# Reading a Nanobody Interface, Mutation by Mutation

The target is gamma-L-glutamyl-butirosin B gamma-glutamyl cyclotransferase.

Target sequence: MTPVRLPFFVYGTLRPGEVNHDLFLRGRVRCEEPGRLPGALLYDGPGYPYVVEEPHGGPVRGELVTADPGEYDELLTALDELEEYRPRDPRNLYERVAREVVRVADGTAVRAWVYVAAPSVAARLRSRGTLIGSGDWLTRRPAAPPPPPAPRTP

Starting nanobody, the first running best: QVQLVESGGGLVQAGGSLRLSCAASGFDLFGLRMGWYRQAPGKEREFVAAISWYSGYTYYADSVKGRFTISRDNAKNTVYLQMNSLKPEDTAVYYCAVLPRHVLLRTGLYAYWGQGTQVTVSS

In silico complex, binder last:
């Protein structure tokens, strides 16, 4: 059986104008179009984002990226290397999962690869991470600051 | 505030070994990589080896694979480069680096650099 080939949903350093876009996507992609990932929160890592799945969260903004047919295997390998993803490895910082992403142009659901925070990272981010409240890495306006903690005595 | 302290460089005969160390202080290394680059006289700085701090995954330049080994000591926030079967071509200043994730290692982009330690391999 041929492995499933899916577009990639990119929401961080691979988005247009970001550091990895041209390095990884130039010459390998036939289509980039806006997408929205529902049921997800966006956290700053720092300097690169994580998606944490959360049923009432979202959407996270990004692009659906379709590889040229001859570039798919190389792109998948390169993105797995970028994210240091290996199947069933407990040390992963990201997991590559298939999720439904809403295509902005027509509102349809598109199944895509998404690199989401691994469970241990997600737990860390939920407890002390920096939420990007807009869900949009390109505008990086953090969520409103939490209330100040009670004053600490010196 | 932040600091990288390299040690272990020196003079060694071809075929010999050296072990470089780099201690990091002031960094939160979670999600970062540490590694080594080198610069020979008249050449550009080039990637040698790196290790992802949390995952422990290692990366090597083709020219050093099988001869050099990178490792880390989490308790000491220290990375090591064991260099075996040294060749005169390995002569360079070796720089320790702390690198963000999501950057191609060959570029060294956004690295925090140490001051370097000289390795000289005589024939």
């Amino acid at each position: 059986m041929t492995p499933v080939r899916l577009p990639f949903f990119v929401y961080g350093t691979l988005r247009p104008g970001e550091v990895n876009h041209d390095l990884f996507l130039r010459g390998r992609v036939r289509c980039e179009e806006p997408g929205r990932l529902p049921g997800a929160l966006l956290y700053d890592g720092p300097g690169y984002p994580y998606v944490v799945e959360e049923p009432h969260g979202g959407p996270v903004r990004g692009e659906l990226v379709t590889a040229d047919p001859g570039e798919y295997d190389e792109l998948l390998t390169a993105l797995d290397e970028l994210e240091e993803y290996r199947p069933r490895d407990p040390r992963n910082l990201y997991e590559r999962v298939a999720r439904e992403v809403v295509r902005v142009a027509d509102g349809t659901a598109v199944r895509a690869w998404v690199y989401v925070a691994a469970p241990s990272v997600a737990a860390r981010l939920r407890s002390r991470g920096t939420l990007i409240g807009s869900g949009d890495w390109l505008t990086r306006r953090p969520a409103a600051p939490p209330p100040p903690p009670a004053p600490r005595t010196p | 505030q932040v600091q990288l302290v390299e040690s272990g460089g020196g003079l060694v005969q071809a075929g010999g070994s050296l072990r470089l160390s780099c201690a990091a202080s002031g960094f939160d290394l979670f999600g970062l990589r540490m590694g080594w680059y080198r610069q020979a006289p008249g050449k550009e700085r080039e990637f040698v080896a790196a290790i992802s701090w949390y995952s422990g995954y290692t990366y090597y330049a083709d020219s050093v694979k099988g001869r050099f080994t990178i490792s880390r000591d989490n308790a000491k926030n220290t990375v090591y480069l064991q260099m075996n079967s040294l060749k005169p071509e390995d002569t360079a200043v070796y720089y320790c680096a702390v690198l963000p994730r999501h950057v191609l290692l060959r570029t060294g982009l956004y690295a925090y650099w140490g001051q370097g330690t000289q390795v000289t391999v005589s024939s």

Every structure and every binding outcome below is computed, not measured, and any of them may be mistaken.

## The second loop, near Glu84 and Arg91

Is the serine 55 to aspartate mutant a stronger or weaker binder than the running best?

Weaker, and by a wide margin, according to the prediction. Ser55 sits in the binder's second loop, where its side chain hydrogen-bonds to the target's Glu84 and its backbone hydrogen-bonds to the target's Arg91. Asp55 cannot be placed with confidence. A likely reason is charge: aspartate brings a negative group up to Glu84, which is negative too. The starting design remains the running best.

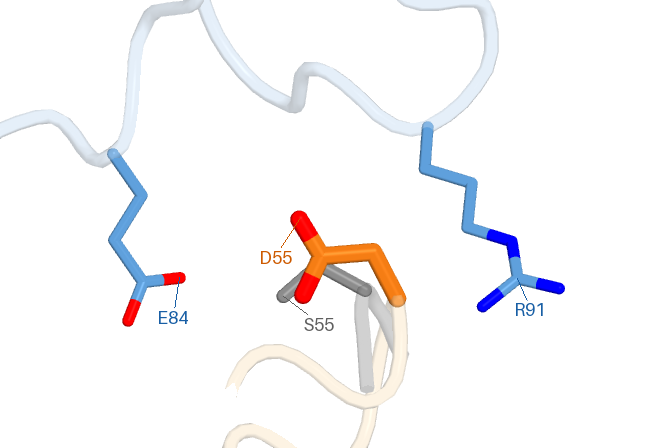
Serine 55 to aspartate, with the old side chain in gray, the new one in orange and the target's Glu84 and Arg91 in blue; the mutant is laid onto the earlier design's pose. In every panel, a dashed line is a polar contact in that particular model; the text counts only contacts that most of the models share.

In a hypothetical where the running best acquires tyrosine 59 to valine, which direction would binding move?

Probably nowhere; the prediction is about flat. Tyr59, at the far end of the second loop, hydrogen-bonds to the target's Glu84 and packs against it. Val59 has no lasting contact with the target. Elsewhere, the binder's His102 picks up a hydrogen bond to the target's Thr13, which may offset part of the loss. The mutation is not carried forward.

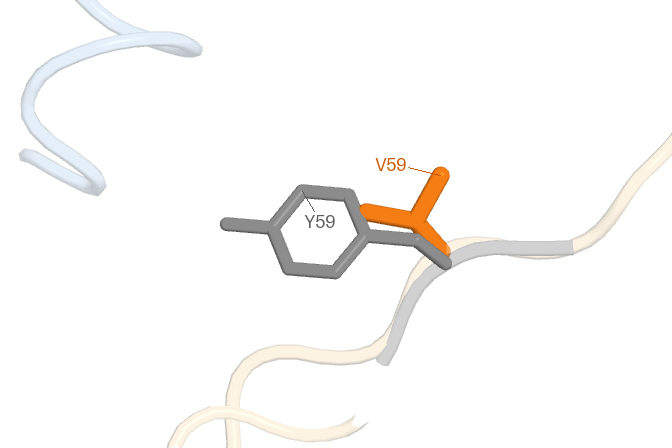
Tyrosine 59 to valine, with the old binder laid onto the new pose; no target residue is close enough to be drawn.

Is binding better after serine 52 to isoleucine together with tyrosine 54 to glutamine, or not?

Not. It's predicted to be worse. Both residues are in the second loop: Ser52 hydrogen-bonds to the target's Glu84, and Tyr54 packs on the target's Arg91 and Leu93. Neither replacement settles into a reliable position. Isoleucine cannot hydrogen-bond through its side chain, and glutamine has no aromatic ring, so each mutation could plausibly hurt, but the pair does not show which one does. The running best is unchanged.

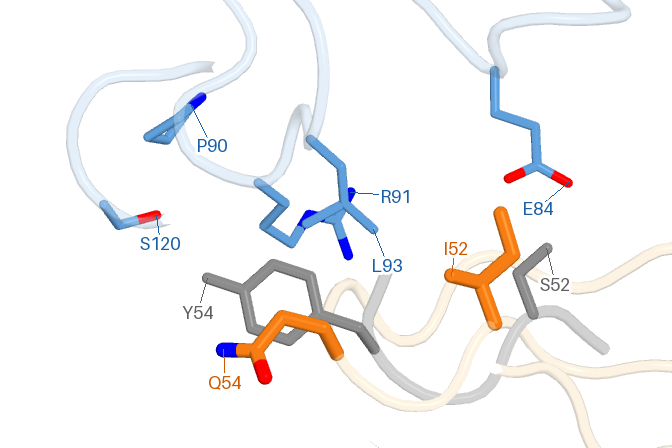
Serine 52 to isoleucine and tyrosine 54 to glutamine, with the target's Glu84, Pro90, Arg91, Leu93 and Ser120.

With respect to the target, would you kindly let me know whether the mutant with tyrosine 57 to lysine and leucine 104 to proline is predicted to be an improvement on the running best?

No, roughly equal. Tyr57, in the second loop, packs on the target's Glu84 and Arg86 and hydrogen-bonds to Asp89. Lys57 still packs on Glu84 but lies close to Arg86, another positive charge. In the third loop, Leu104 packs on the target's Leu23 and Phe24, while Pro104 keeps only Leu23. Lysine's attraction to Glu84 may balance its repulsion from Arg86, though that is only an inference. Neither mutation is kept.

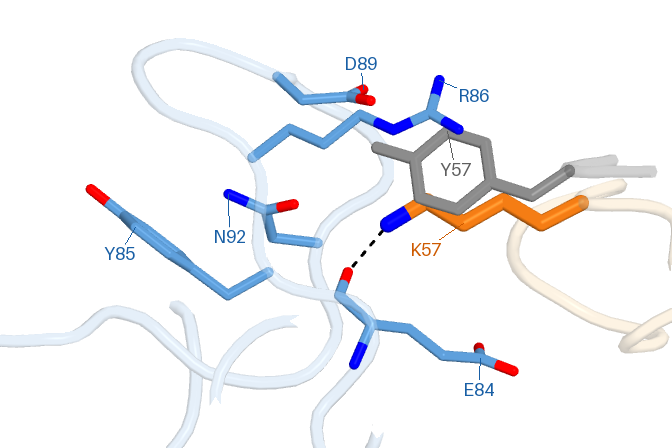
Tyrosine 57 to lysine, with the target's Glu84, Tyr85, Arg86, Asp89 and Asn92.

Is the serine 55 to alanine mutant a stronger or weaker binder than the running best?

Neither; it is predicted to be about on par. Ala55 gives up both the hydrogen bond to the target's Glu84 and the backbone one to Arg91, keeping only a faint touch on Arg91. In return, the binder's Val2 packs on the target's Pro151, Val98 packs on Pro149, and Gly26 forms a backbone-to-backbone hydrogen bond with Arg152. These gains may make up for the loss. Set beside aspartate at the same position, this suggests that an added negative charge costs more than a missing hydroxyl. Serine stays.

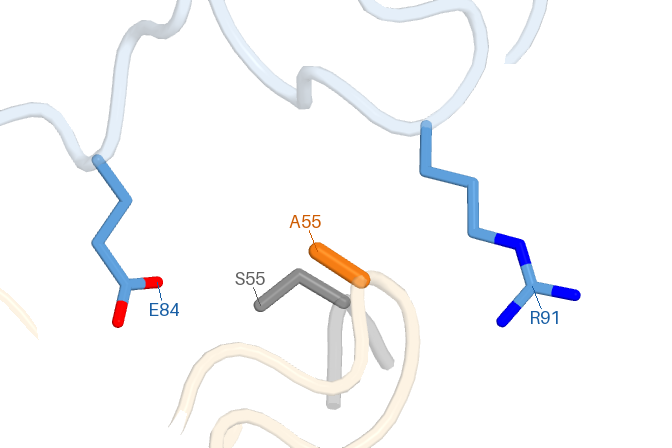
Serine 55 to alanine, with the target's Glu84 and Arg91.

## The first and second loops, from Leu93 to Arg152

In a hypothetical where the running best acquires phenylalanine 30 to lysine and serine 52 to threonine, which direction would binding move?

Downward, most likely, by the prediction. Phe30, in the first loop, packs on the target's Leu93, Val121 and Arg124; Ser52 again hydrogen-bonds to Glu84. Neither Lys30 nor Thr52 can be placed reliably. Lysine would set a positive charge near Arg124, a plausible source of trouble, but threonine's share remains unknown. The running best stands.

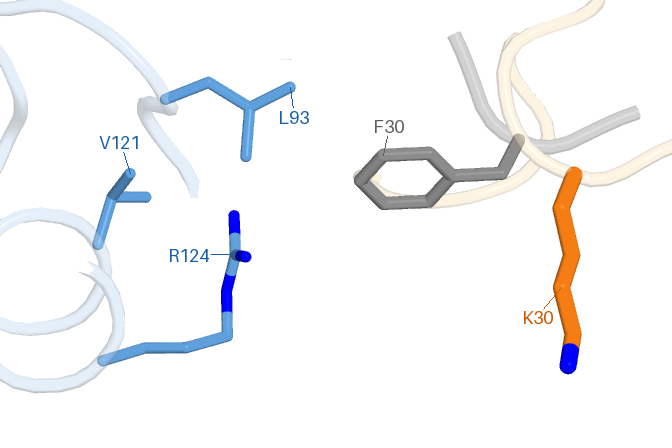
Phenylalanine 30 to lysine, with the target's Leu93, Val121 and Arg124.

Is binding better after phenylalanine 27 to tyrosine together with tyrosine 54 to isoleucine, or not?

Better, yes, in the prediction. Phe27, in the first loop, has no lasting contact with the target. Tyr27 packs on the target's Pro149, and its backbone hydrogen-bonds to Arg152. Ile54 keeps the packing on Leu93 but drops Arg91. Around them, Gly26 and Asn77 of the binder gain hydrogen bonds to Arg152, and His102 gains one to Thr13. The added contacts gather around Tyr27, yet the two mutations came together, so neither can claim the gain. Both carry forward in a new running best.

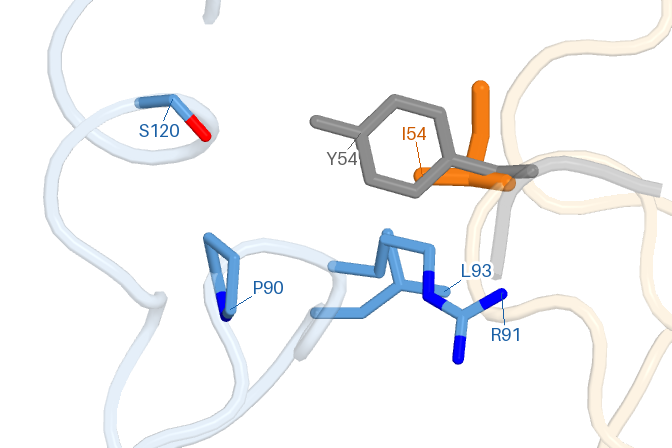
Tyrosine 54 to isoleucine, with the target's Pro90, Arg91, Leu93 and Ser120.

With respect to the target, would you kindly let me know whether the mutant with tyrosine 27 to phenylalanine and tyrosine 57 to arginine is predicted to be an improvement on the running best?

No, a large step backward. Phe27 still packs on the target's Pro149 but loses the backbone hydrogen bond to Arg152. Arg57 packs on Glu84 and Arg86 as tyrosine did, and adds a side-chain hydrogen bond to Glu84's backbone. Hydrogen bonds from the binder's Asp28 to Ala150 and from Asn77 to Arg152 also vanish. Arg57 does sit near the like-charged Arg86, but so did lysine in a pair that held even, so charge alone does not account for the size of the drop. The running best keeps both tyrosines.

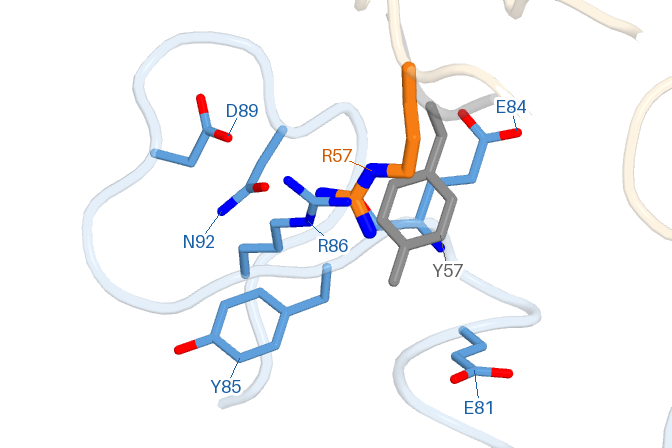
Tyrosine 57 to arginine, with the target's Glu81, Glu84, Tyr85, Arg86, Asp89 and Asn92.

Is the mutant with phenylalanine 30 to glutamine and tyrosine 57 to asparagine a stronger or weaker binder than the running best?

Far weaker, as predicted. Phe30 packs on the target's Val121 and Arg124, and Tyr57 on Glu84 and Arg86. Neither new residue finds a trustworthy position. Both mutations trade a large aromatic ring for a smaller polar group, which probably costs packing, though the pair leaves their shares unsettled. Neither is adopted.

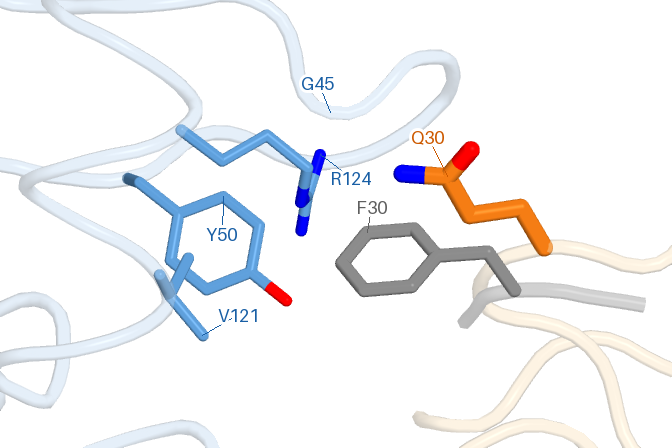
Phenylalanine 30 to glutamine, with the target's Gly45, Tyr50, Val121 and Arg124.

## Between Glu84 and the run of prolines

In a hypothetical where the running best acquires serine 55 to glycine and tyrosine 112 to arginine, which direction would binding move?

Downward, most likely, and the predicted fall is large. Ser55 now hydrogen-bonds to the target's Glu84 and packs on it, while Tyr112, late in the third loop, packs on Pro149. Both replacements are left without a dependable placement. Arginine lacks the aromatic ring that tyrosine lays against proline, which may matter here, but glycine's part cannot be separated out. The running best holds.

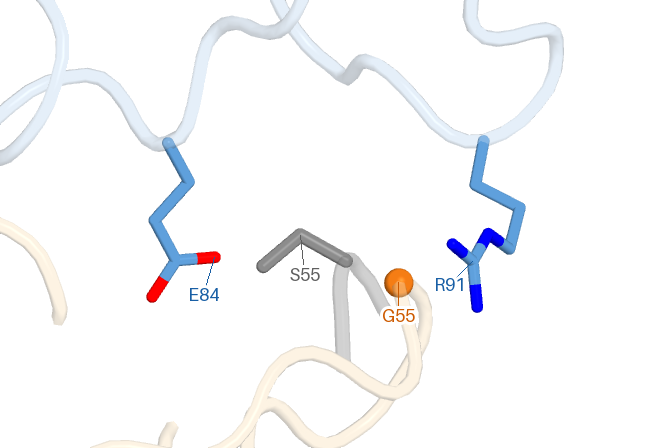
Serine 55 to glycine, with the target's Glu84 and Arg91.

Is binding better after glycine 31 to glutamine together with tyrosine 110 to lysine, or not?

Not. It's worse, on the prediction. Gln31, in the first loop, keeps glycine's backbone hydrogen bond to the target's Tyr48, and its side chain adds a hydrogen bond and packing on Tyr50. In the third loop, Tyr110 packs on Pro145 and Pro146, and Lys110 holds no steady contact. The binder's Asn77 also loses its hydrogen bond to Arg152, and His102 its packing on Thr13. The lost aromatic packing on the prolines may outweigh what glutamine gains. Neither mutation is kept.

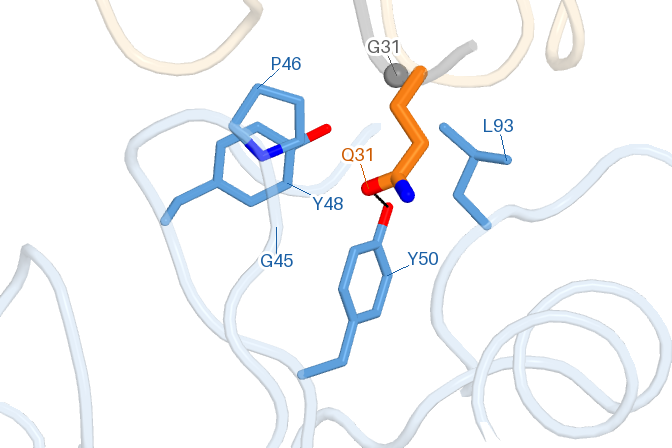
Glycine 31 to glutamine, with the target's Gly45, Pro46, Tyr48, Tyr50 and Leu93.

With respect to the target, would you kindly let me know whether the serine 55 to phenylalanine mutant is predicted to be an improvement on the running best?

No, a step backward. Phe55 touches more of the target than serine did, packing on Glu84, Arg86, Asp89 and Arg91, with a backbone hydrogen bond to Glu84. Ile54 beside it also gains contacts with Glu84 and Arg91. But the whole binder shifts: Asp28 loses its salt bridge with the target's Arg124 and its hydrogen bond to Ala150, and Gly31 loses its hydrogen bond to Tyr48. Phenylalanine's bulk probably forces the move. Serine remains.

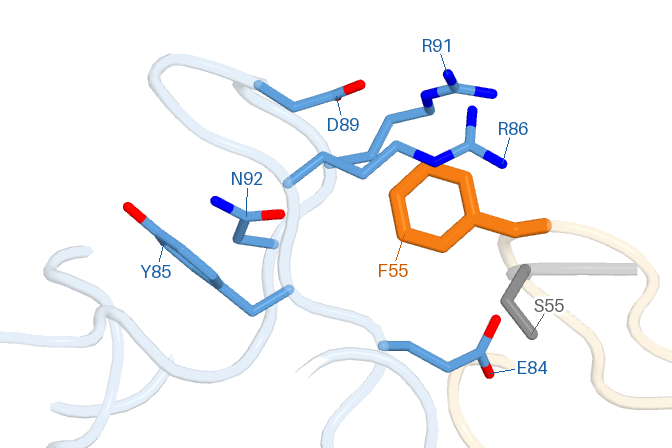
Serine 55 to phenylalanine, with the old binder laid onto the new pose and the target's Glu84, Tyr85, Arg86, Asp89, Arg91 and Asn92.

Is the mutant with glycine 26 to arginine and serine 52 to aspartate a stronger or weaker binder than the running best?

Weaker by far, the prediction says. Gly26, at the start of the first loop, shares a backbone-to-backbone hydrogen bond with the target's Arg152, and Ser52 hydrogen-bonds to Glu84. Neither replacement is confidently positioned. Each would bring a charge toward a like charge, arginine to Arg152 and aspartate to Glu84, so repulsion is a fair inference for both. The running best is untouched.

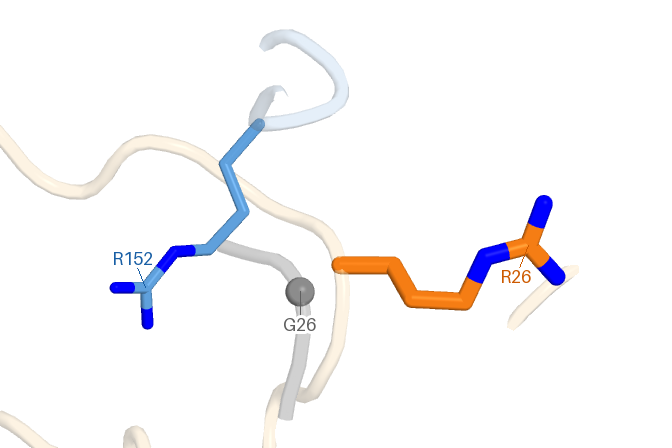
Glycine 26 to arginine, with the target's Arg152.

In a hypothetical where the running best acquires leucine 32 to tyrosine and leucine 109 to glutamate, which direction would binding move?

Upward, most likely, as modelled. Leu32, in the first loop, packs on the target's Pro149 alone. Tyr32 packs on Pro46, Pro148 and Pro149, and its side chain hydrogen-bonds to the backbone of Pro147 and Pro148. Residue 109, in the third loop, has no steady contact before or after. Nearby, Val2 and Leu29 now pack on Pro149, and Tyr27 on Pro151. The contacts point to tyrosine's ring and hydroxyl, but the pair was never split, so glutamate's role stays open. Both mutations enter the running best.

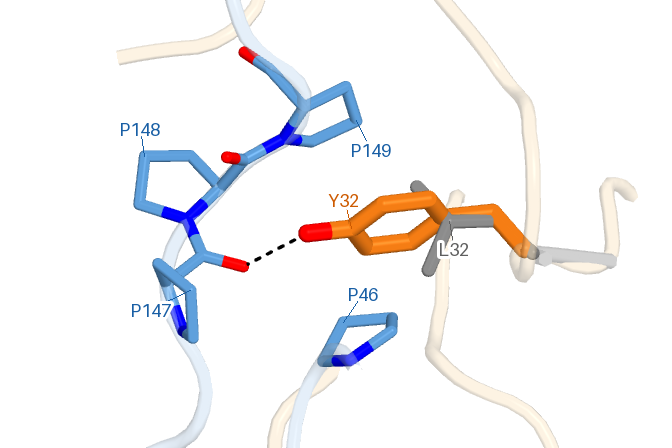
Leucine 32 to tyrosine, with the target's Pro46, Pro147, Pro148 and Pro149.

## The third loop and Gly31, around Tyr48

Is binding better after arginine 101 to isoleucine, or not?

Better, yes, by prediction. Arg101, in the third loop, looks busy: it forms a salt bridge with the target's Glu84, hydrogen-bonds to the backbone of Leu82 and Glu83, and packs on Tyr48, Glu84 and Leu93. Ile101 keeps only the packing on Tyr48. Its neighbor His102 gains packing on Tyr94 and loses its contacts with Thr13. The contacts alone do not explain this gain. Perhaps a nonpolar side chain avoids the cost of stripping water from a charged one. Isoleucine joins the running best.

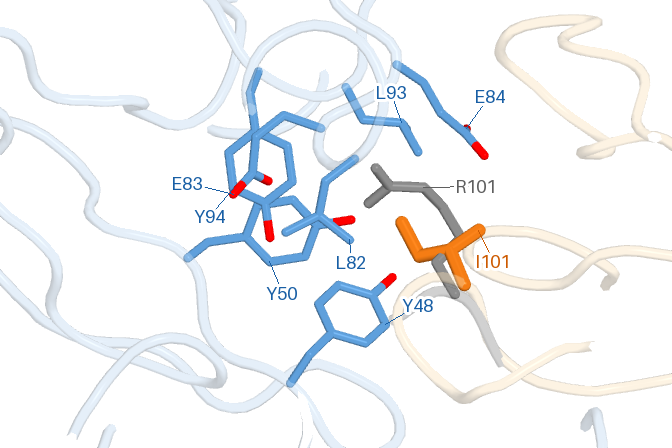
Arginine 101 to isoleucine, with the target's Tyr48, Tyr50, Leu82, Glu83, Glu84, Leu93 and Tyr94.

With respect to the target, would you kindly let me know whether the tyrosine 110 to phenylalanine mutant is predicted to be an improvement on the running best?

No, roughly equal. Phe110 packs on the target's Pro145 and Pro146 just as tyrosine does. The only thing removed is a hydroxyl, which seems to contribute little here. Tyrosine stays in place.

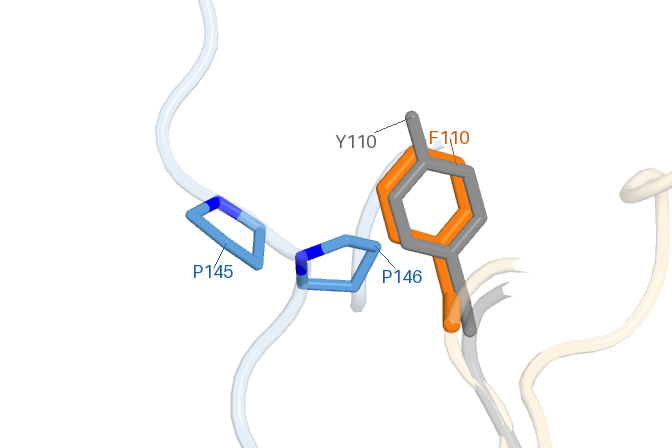
Tyrosine 110 to phenylalanine, with the target's Pro145 and Pro146.

Is the glycine 31 to lysine mutant a stronger or weaker binder than the running best?

Much weaker, the prediction holds. Gly31 now only grazes the target's Pro46 and Tyr48, so little direct contact is at stake. Lys31 has no reliable placement. A long, charged side chain probably fits poorly where glycine has none. The mutation is dropped.

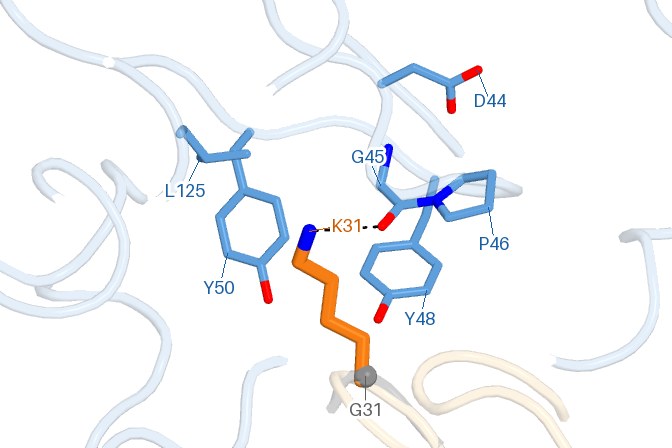
Glycine 31 to lysine, with the target's Asp44, Gly45, Pro46, Tyr48, Tyr50 and Leu125.

## The overall best design

The best design overall carries phenylalanine 27 to tyrosine, leucine 32 to tyrosine, tyrosine 54 to isoleucine, arginine 101 to isoleucine and leucine 109 to glutamate. It is predicted to bind far better than the starting nanobody.

Final sequence: QVQLVESGGGLVQAGGSLRLSCAASGYDLFGYRMGWYRQAPGKEREFVAAISWISGYTYYADSVKGRFTISRDNAKNTVYLQMNSLKPEDTAVYYCAVLPIHVLLRTGEYAYWGQGTQVTVSS

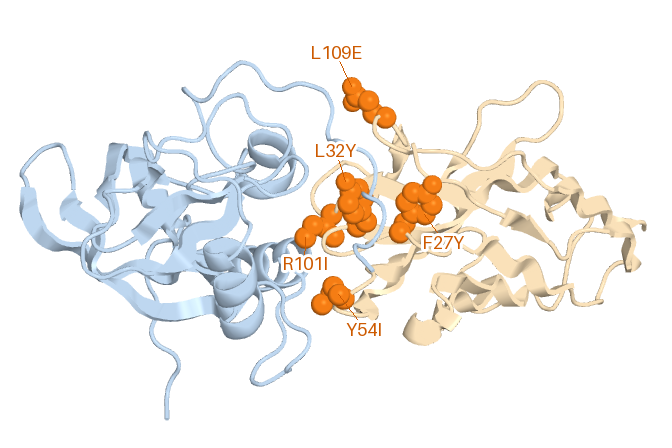
The whole final complex, with the target in pale blue, the binder in pale orange and the side chains that differ from the start as orange spheres.

## What this target wants from a binder

Around Glu84, the predictions favor small hydroxyl side chains and no added negative charge. At position 55, serine and alanine come out about even, while aspartate and phenylalanine alone both lose. Serine is also the safest choice at 52, although every replacement there was tested with a partner. Tyr59 hydrogen-bonds to Glu84 but appears dispensable, since valine does about as well.

Along the target's prolines, from Pro145 to Pro149, the predictions favor aromatic side chains: Tyr27, Tyr32, Tyr110 and Tyr112. At 110 the ring seems to be enough without its hydroxyl. The support for 27 and 32 comes from pairs, as does the evidence against lysine at 110 and arginine at 112.

Near Leu93, nonpolar side chains look best: phenylalanine at 30, also touching Val121 and Arg124, and isoleucine at 54. Both lessons rest on paired mutations. Tyrosine is the cautious choice at 57, beside Glu84 and Arg86; lysine held even in one pair, while arginine and asparagine sat in pairs that fell far behind.

Against Tyr48, isoleucine at 101 is favored over arginine, a result tested alone, and a reminder that more contacts need not mean a better prediction. Gly31 is best left as glycine: lysine alone does great predicted harm, and glutamine lost in a pair. Gly26, next to Arg152, is probably best kept too, with the same caution about pairs.

The things to avoid, then, are acids near Glu84, bulk at 55, and a long charged side chain at 31.